The target is methylated-DNA--[protein]-cysteine S-methyltransferase from Eubacteriales: METMIQELIKKNIPYTIDLTLPAAIELTQYFRGRRHNFTVPVDIQGTKFQLQVWNALRDIPYGQTASYKDIALRIGRPNSFRAVGQACGANPVPIIIPCHRVLTSDGRLGGFSSGIEKKIALLNLEGYLA

The starting binder is a 122-residue nanobody (VHH): QVQLAESGGGLVQAGGSLRLSCAASGRTGRLNNMGWFRQAPGKERDFVAGIWIGDGIPYYADSVKGRFTITRDNYKNTLYLQMDSLKPEDTAVYYCKGAVHIEGSLGSEFVWGQGTLVTVSS

Folding the sequences together gives this model.
């Protein structure tokens, strides 16, 4: 358990809430390539809009991507793709809420709160073309 | 909607070079990512190299770093893999793969080419 938490720290992907033991177990399974979907409940706080975005992000399948525009359409706010990007950047539990799976509509990586290299590494771990 | 066709495979001696091409046709504006995979006899298909189309950022498997170079010609919609310092271990069928954006969907579609054989003799 402590070693698993240390792996998250080494990945330098910050969480703004304390991880439960079940979440730490699932994250360890994810980094070892054995878990594609998270089942732990997340008790996160945010604006209504942020919560809509974060919930929609969870529907992007492992190893696949969607655009910021697709998320905006999914939540019924088709003109809000910039605000969707801001909500993705405010994600308090990266990986569990998979903000790394979102690209611009022209296929660019866009931003990622922990850096574009970590976004590429997560997508590569998931087998998105590597 | 998107079709991929590989070419450029063949027989080459160890230490030699080959350049593979993957021509993309159809609705190619929806491609987010393209890459090369290979399948050696009796083994699973392994990742070789990929490129993020919008950013132009390449990425490589450790086994080919420094020897292989992936590039893309946006005007021709063609992906290239320059393979230098070839080893017998590089012998495989090489496949082109594309990741396709599905407008209005939370997910991707993947397309594969038919493959091109590369044989590296010792």
């Amino acid at each position: 358990m402590e070693t698993m938490i240390q792996e998250l720290i080494k990945k330098n992907i910050p969480y703004t809430i304390d991880l439960t033991l079940p979440a730490a177990i699932e994250l360890t399974q994810y980094f070892r390539g054995r878990r594609h979907n998270f089942t732990v409940p997340v008790d996160i706080q945010g604006t209504k809009f942020q919560l809509q975005v974060w919930n929609a992000l969870r529907d992007i399948p492992y190893g696949q991507t969607a655009s910021y525009k697709d998320i905006a359409l999914r939540i019924g706010r088709p003109n809000s793709f910039r605000a969707v990007g801001q909500a993705c950047g405010a994600n308090p539990v990266p990986i569990i809420i998979p903000c790394h799976r979102v690209l611009t509509s022209d296929g660019r990586l866009g931003g990622f709160s922990s850096g574009i290299e970590k976004k590429i590494a997560l997508l590569n771990l998931e087998g998105y073309l590597a | 909607q998107v079709q991929l066709a590989e070419s450029g495979g063949g027989l080459v001696q160890a230490g030699g070079s080959l350049r593979l091409s993957c021509a993309a046709s159809g609705r190619t504006g929806r491609l987010n990512n393209m890459g090369w995979f290979r399948q050696a006899p009796g083994k699973e298909r392994d990742f070789v190299a990929g490129i993020w189309i919008g950013d132009g950022i390449p990425y490589y498997a450790d086994s080919v770093k420094g020897r292989f170079t992936i590039t893309r010609d946006n005007y021709k919609n063609t992906l290239y893999l320059q393979m230098d310092s070839l080893k017998p271990e590089d012998t495989a069928v090489y496949y082109c793969k594309g990741a396709v954006h599905i407008e209005g969907s939370l997910g991707s579609e993947f397309v594969w080419g038919q493959g091109t054989l590369v044989t590296v003799s010792s």

The site spans a helix-and-loop region of the target from D59 to R74, a loop from L103 to L109, and a helix bearing I120, L123 and N124 that leads into Y128, L129 and A130 at the end of the chain. The binder's CDR3 lies along the first region, CDR1 and CDR2 reach the loop, and all three join framework residues around the chain end. Numbering is sequential along each chain and follows no antibody scheme.

All structures here are computer models, and the effects on binding are predicted from them rather than measured. Each step makes one mutation in the parent sequence, meaning the best design so far.

## Step 1: D55L

Relative to the parent sequence, is the D55L variant a tighter or a looser binder?

Prediction: Looser, so D55 stays. This CDR2 aspartate rests against target R108 and L109 and hydrogen-bonds to the L109 backbone. Leucine keeps only the packing against L109. Binder K97 gains a bond to the backbone of target L129, but that apparently cannot make up for losing a polar group well placed beside the target loop.

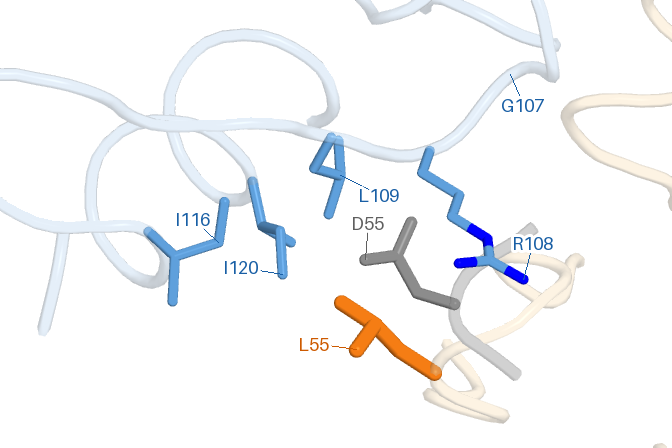
D55L near target R108 and L109, with the old side chain in gray, the new one in orange and target residues in blue. In every panel, a dashed line is a polar contact in that particular model; a bond that most other predictions lack is treated as absent in the text.

## Step 2: Y59H

Is Y59H deleterious to binding of the target?

Prediction: No, it is about neutral, and Y59 is retained. In CDR2, the tyrosine lies against target N124 and L129. Histidine still meets L129, reaches I120 and forms a hydrogen bond with N124. The smaller, more polar ring seems to trade one set of contacts for another of similar worth.

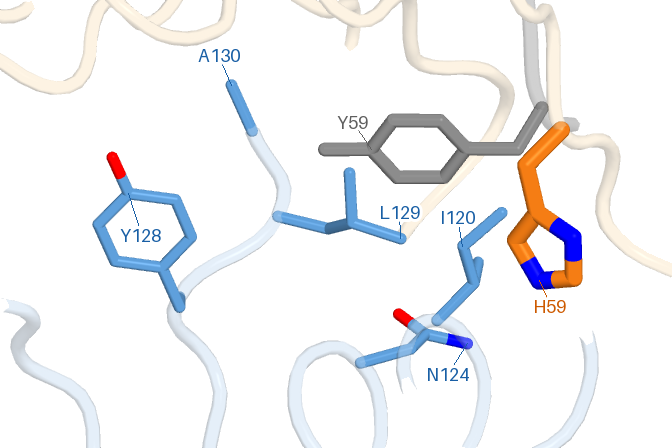
Y59H beside target I120, N124 and L129.

## Step 3: S108R

After the S108R mutation, does binding to the target go down?

Prediction: Yes, it goes down, and the mutation is dropped. S108 in CDR3 sits against target Q64, bonds to it through its own backbone, and hydrogen-bonds to both the backbone and side chain of T65. Arginine keeps Q64 but gives up T65, stretching instead to the backbones of G63, G127 and Y128 and lying against Y128.

Other contacts shift as well, with binder N32, I57 and K97 gaining some and F47, W52 and L106 losing some. The longer reach may not repay the loss of the local bonds to target T65.

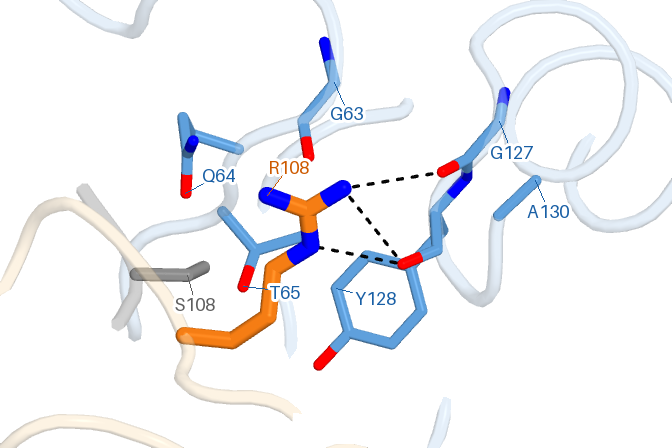
S108R among target G63, Q64, T65, G127 and Y128.

## Step 4: D55W

Is the D55W variant likely to gain or lose affinity for the target?

Prediction: Likely to lose a great deal, so D55 again stays. The aspartate fits against target R108 and L109, whereas the tryptophan variant cannot be placed reliably, leaving its contacts unknown. Both leucine and tryptophan remove a compact hydrogen-bond acceptor, which suggests that the bond to the L109 backbone matters. The bulk of the indole may add to the cost.

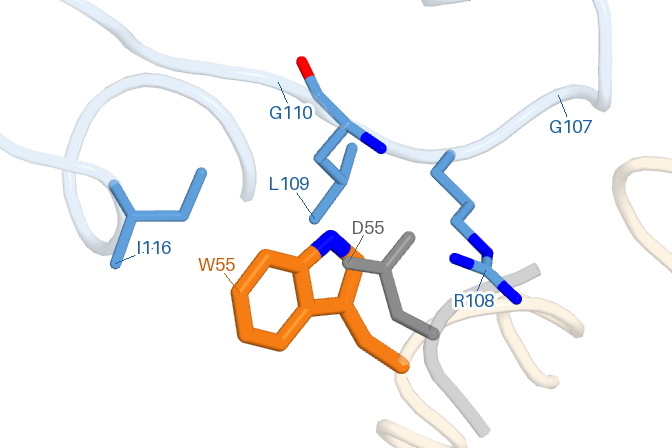
D55W near target G107, R108, L109 and G110.

## Step 5: K97F

Does K97F improve complementarity at the interface?

Prediction: No, binding worsens sharply, and K97 is kept. At the base of CDR3, the lysine lies against target L129. Phenylalanine might seem a natural partner for a leucine, but the variant yields no dependable model of the complex. A rigid ring may not fit where a slender, flexible chain does, though there are no new contacts to confirm this.

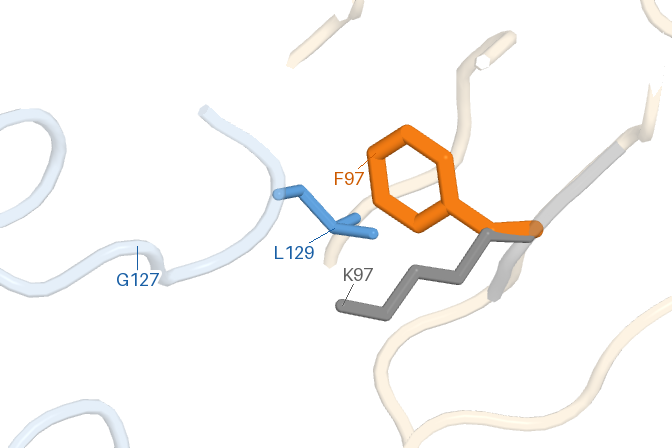
K97F, with the variant laid onto the earlier design's pose, near target G127 and L129.

## Step 6: G98N

Is binding preserved, improved or reduced following G98N?

Prediction: Greatly reduced, so G98 remains. This CDR3 glycine only grazes target L129, and asparagine makes no consistent contact. The changes lie elsewhere: binder N32, K97 and S108 lose their packing against target G107, L129 and Q64, respectively, while binder R30 picks up target S105. Glycine's small size or backbone freedom may be needed to seat the surrounding loops.

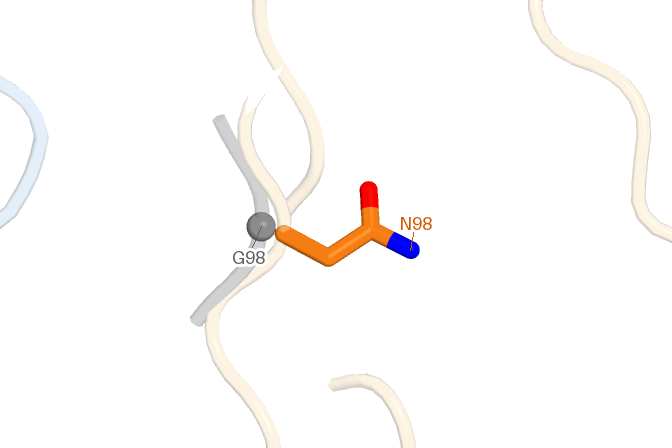
G98N in the binder, with no target residue close enough to be drawn.

## Step 7: G104S

Compared with the parent sequence, does the G104S variant bind more tightly or more loosely?

Prediction: More loosely, and the parent sequence stands. Glycine and serine at this CDR3 position both hydrogen-bond to target D70 through their backbone, so the contacts do not explain the loss. One possibility is that the loop bends here in a way that is easier without a side chain.

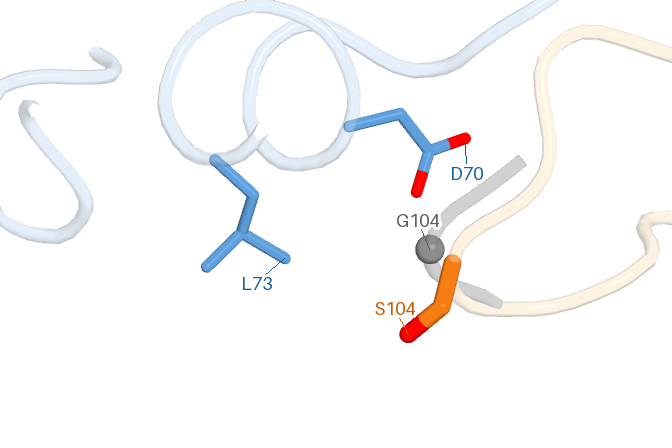
G104S beside target D70 and L73.

## Step 8: S108I

Does S108I harm binding of the target?

Prediction: Yes, severely, and it is discarded. Serine's hydrogen bonds and packing at target Q64 and T65 give way to a complex too uncertain to interpret. Isoleucine branches close to the backbone and its side chain cannot hydrogen-bond, and either feature could make it a poor match for this polar edge of the site.

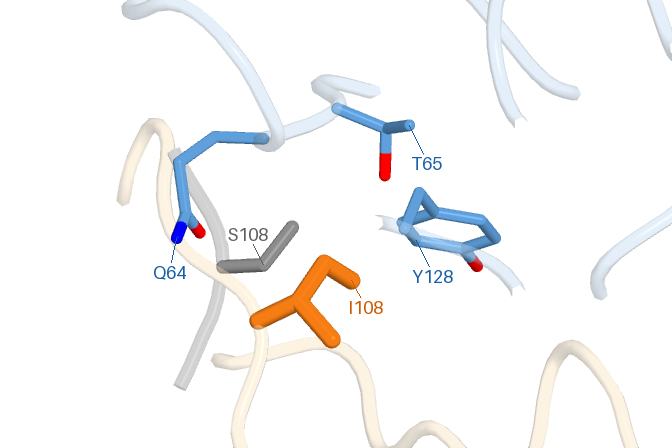
S108I near target Q64, T65 and Y128.

## Step 9: S108N

Should the S108N variant be expected to gain or lose affinity?

Prediction: It is expected to gain affinity, and S108N enters the parent sequence. Asparagine preserves serine's contacts with target Q64 and its bond to the T65 backbone. The bond to the T65 side chain disappears, as does the contact of binder L106 with target A66.

With no new contact, the source of the gain is unclear. Taken together, the variants suggest that position 108 suits a short polar side chain able to engage the nearby T65 backbone.

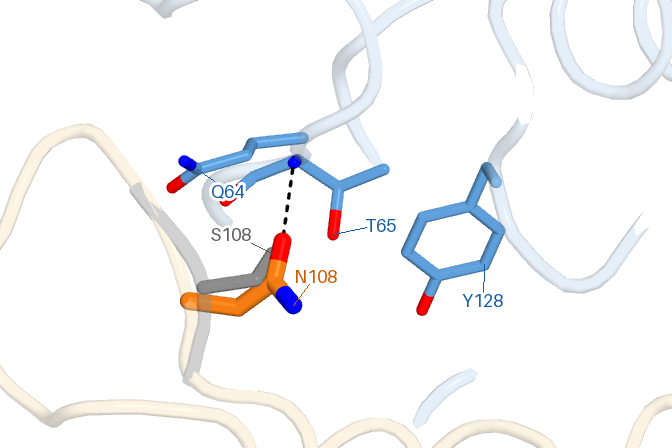
S108N alongside target Q64, T65 and Y128.

## Step 10: Y59L

Does Y59L give a better fit to the target?

Prediction: No, binding is essentially unchanged, and Y59 stays. Tyrosine packs against target N124 and L129, while leucine hardly reaches either. Since histidine is also tolerated, these contacts probably contribute little that depends on tyrosine itself.

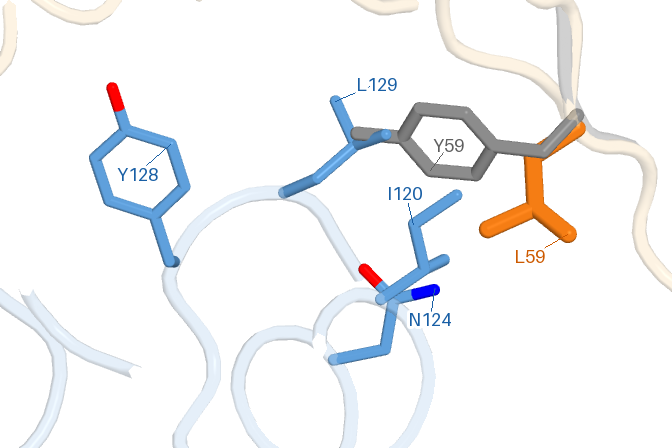
Y59L near target I120, N124 and L129.

## Step 11: L106S

Following L106S, is binding preserved, improved or reduced?

Prediction: Reduced by a wide margin, so L106 is kept. This CDR3 leucine nestles among target D59, I60, D70, I71 and R74, where isoleucines and the carbon portions of charged side chains can offer a nonpolar surface. Serine touches only I60. Binder N108 also shifts, gaining a bond to target T65 and moving its packing from Q64 to Y128. The likeliest cause of the loss is that a small polar residue leaves the leucine's niche mostly empty.

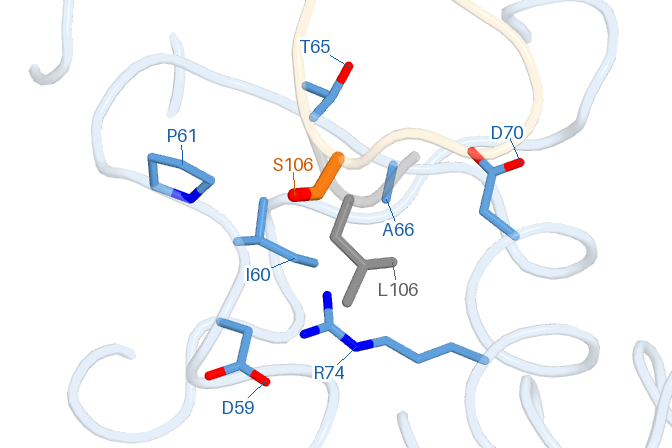
L106S among target D59, I60, D70 and R74.

## Step 12: F110R

Relative to the parent sequence, is the F110R variant a tighter or a looser binder?

Prediction: Tighter, and F110R is carried forward with S108N. The CDR3 phenylalanine simply leans on target Y128. Arginine keeps that packing and adds hydrogen bonds to Q64 and to the backbones of G63 and Y128. Its long stem and polar tip plausibly help by bridging separate stretches of the target.

Elsewhere, binder N32 gains packing and a hydrogen bond with target Y128, and binder K97 bonds to the backbone of target L129. Binder N32, F47 and W52 lose touch with target G107, L129 and L103, respectively.

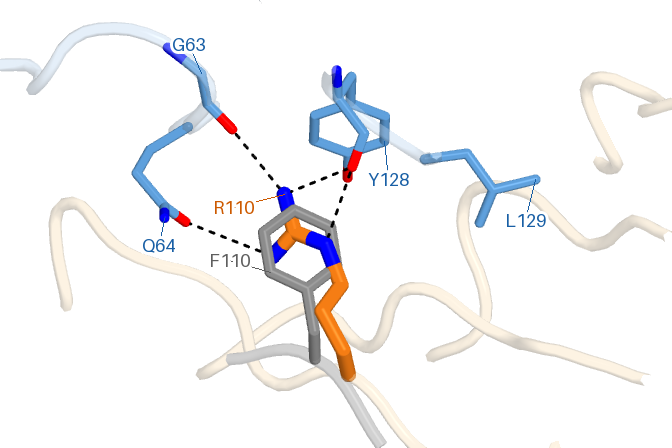
F110R beside target G63, Q64, Y128 and L129.

## Step 13: A99V

Is A99V deleterious to binding?

Prediction: No, it is advantageous, and A99V joins the parent sequence. Alanine at this CDR3 position meets only target Y128, whereas valine meets both Y128 and L129. Its extra methyl groups probably fill spare room against this hydrophobic pair.

Other shifts may contribute too. Binder F47 regains target L129 and binder E103 forms a salt bridge with target K69, although binder R110 no longer packs against target Y128.

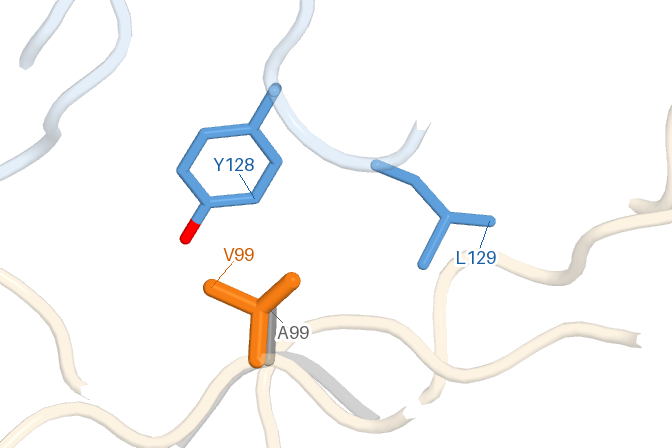
A99V next to target Y128 and L129.

## Step 14: G107V

After the G107V mutation, does binding go down?

Prediction: No, it stays about level, and G107 is retained. In the parent sequence, this CDR3 glycine only brushes target Q64 and T65. Valine is similarly marginal against P61 and Q64, and binder N108 loses its packing with target Y128. There appears to be room for a side chain here, but little for valine to grip.

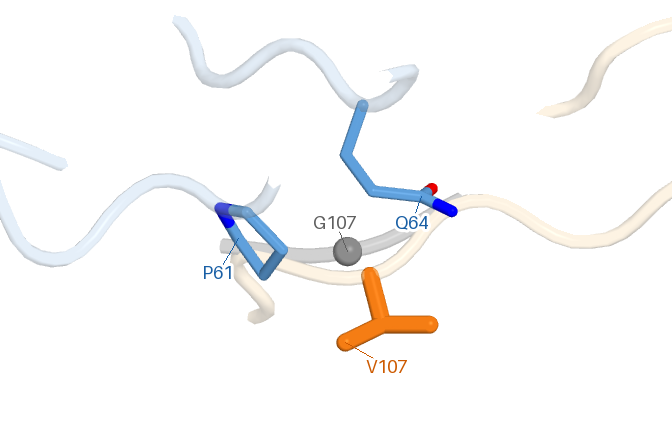
G107V near target P61 and Q64.

## Step 15: R30H

Is the R30H variant likely to gain or lose affinity?

Prediction: Likely neither; affinity probably holds, and R30 stays. Neither arginine nor histidine at this CDR1 position makes a lasting contact with the target, which fits a place on the fringe of the interface.

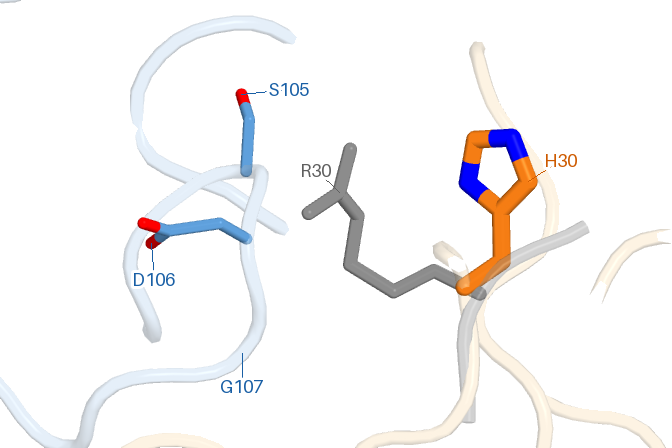
R30H with target S105, D106 and G107.

## What the target favors

The best design carries A99V/S108N/F110R and is predicted to bind far better than the starting nanobody, with a confidently modelled interface.

Its sequence is: QVQLAESGGGLVQAGGSLRLSCAASGRTGRLNNMGWFRQAPGKERDFVAGIWIGDGIPYYADSVKGRFTITRDNYKNTLYLQMDSLKPEDTAVYYCKGVVHIEGSLGNERVWGQGTLVTVSS

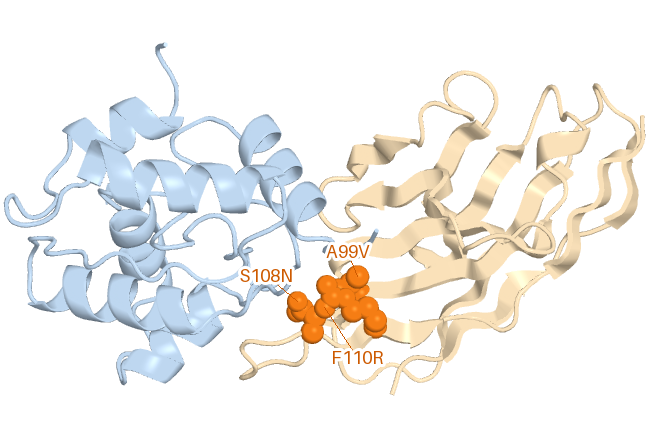
The whole final complex, with the target in pale blue, the binder in pale orange and the side chains of A99V/S108N/F110R as orange spheres.

The predictions favor a binder that encloses target Y128 and L129 and fills the niche beside target I60. Binder N32, N33, F37, F47, W52, K97 and V99 surround the former, with a modest hydrophobic side chain preferred at 99 and flexible lysine preferred to phenylalanine at 97. A nonpolar leucine at binder position 106 fills the latter.

Around this packing, the models favor polar groups that reach the target's backbone: a compact aspartate at binder position 55 for target L109, a short amide at 108 for target T65, and a long arginine at 110 for target G63 and Y128.

The predictions argue against bulky hydrophobic residues at binder position 55, arginine or isoleucine at 108, and a small polar residue at 106. They also favor keeping glycine at 98 and 104, possibly for loop shape. Binder positions 30, 59 and 107 tolerate the mutations tried, with no predicted gain.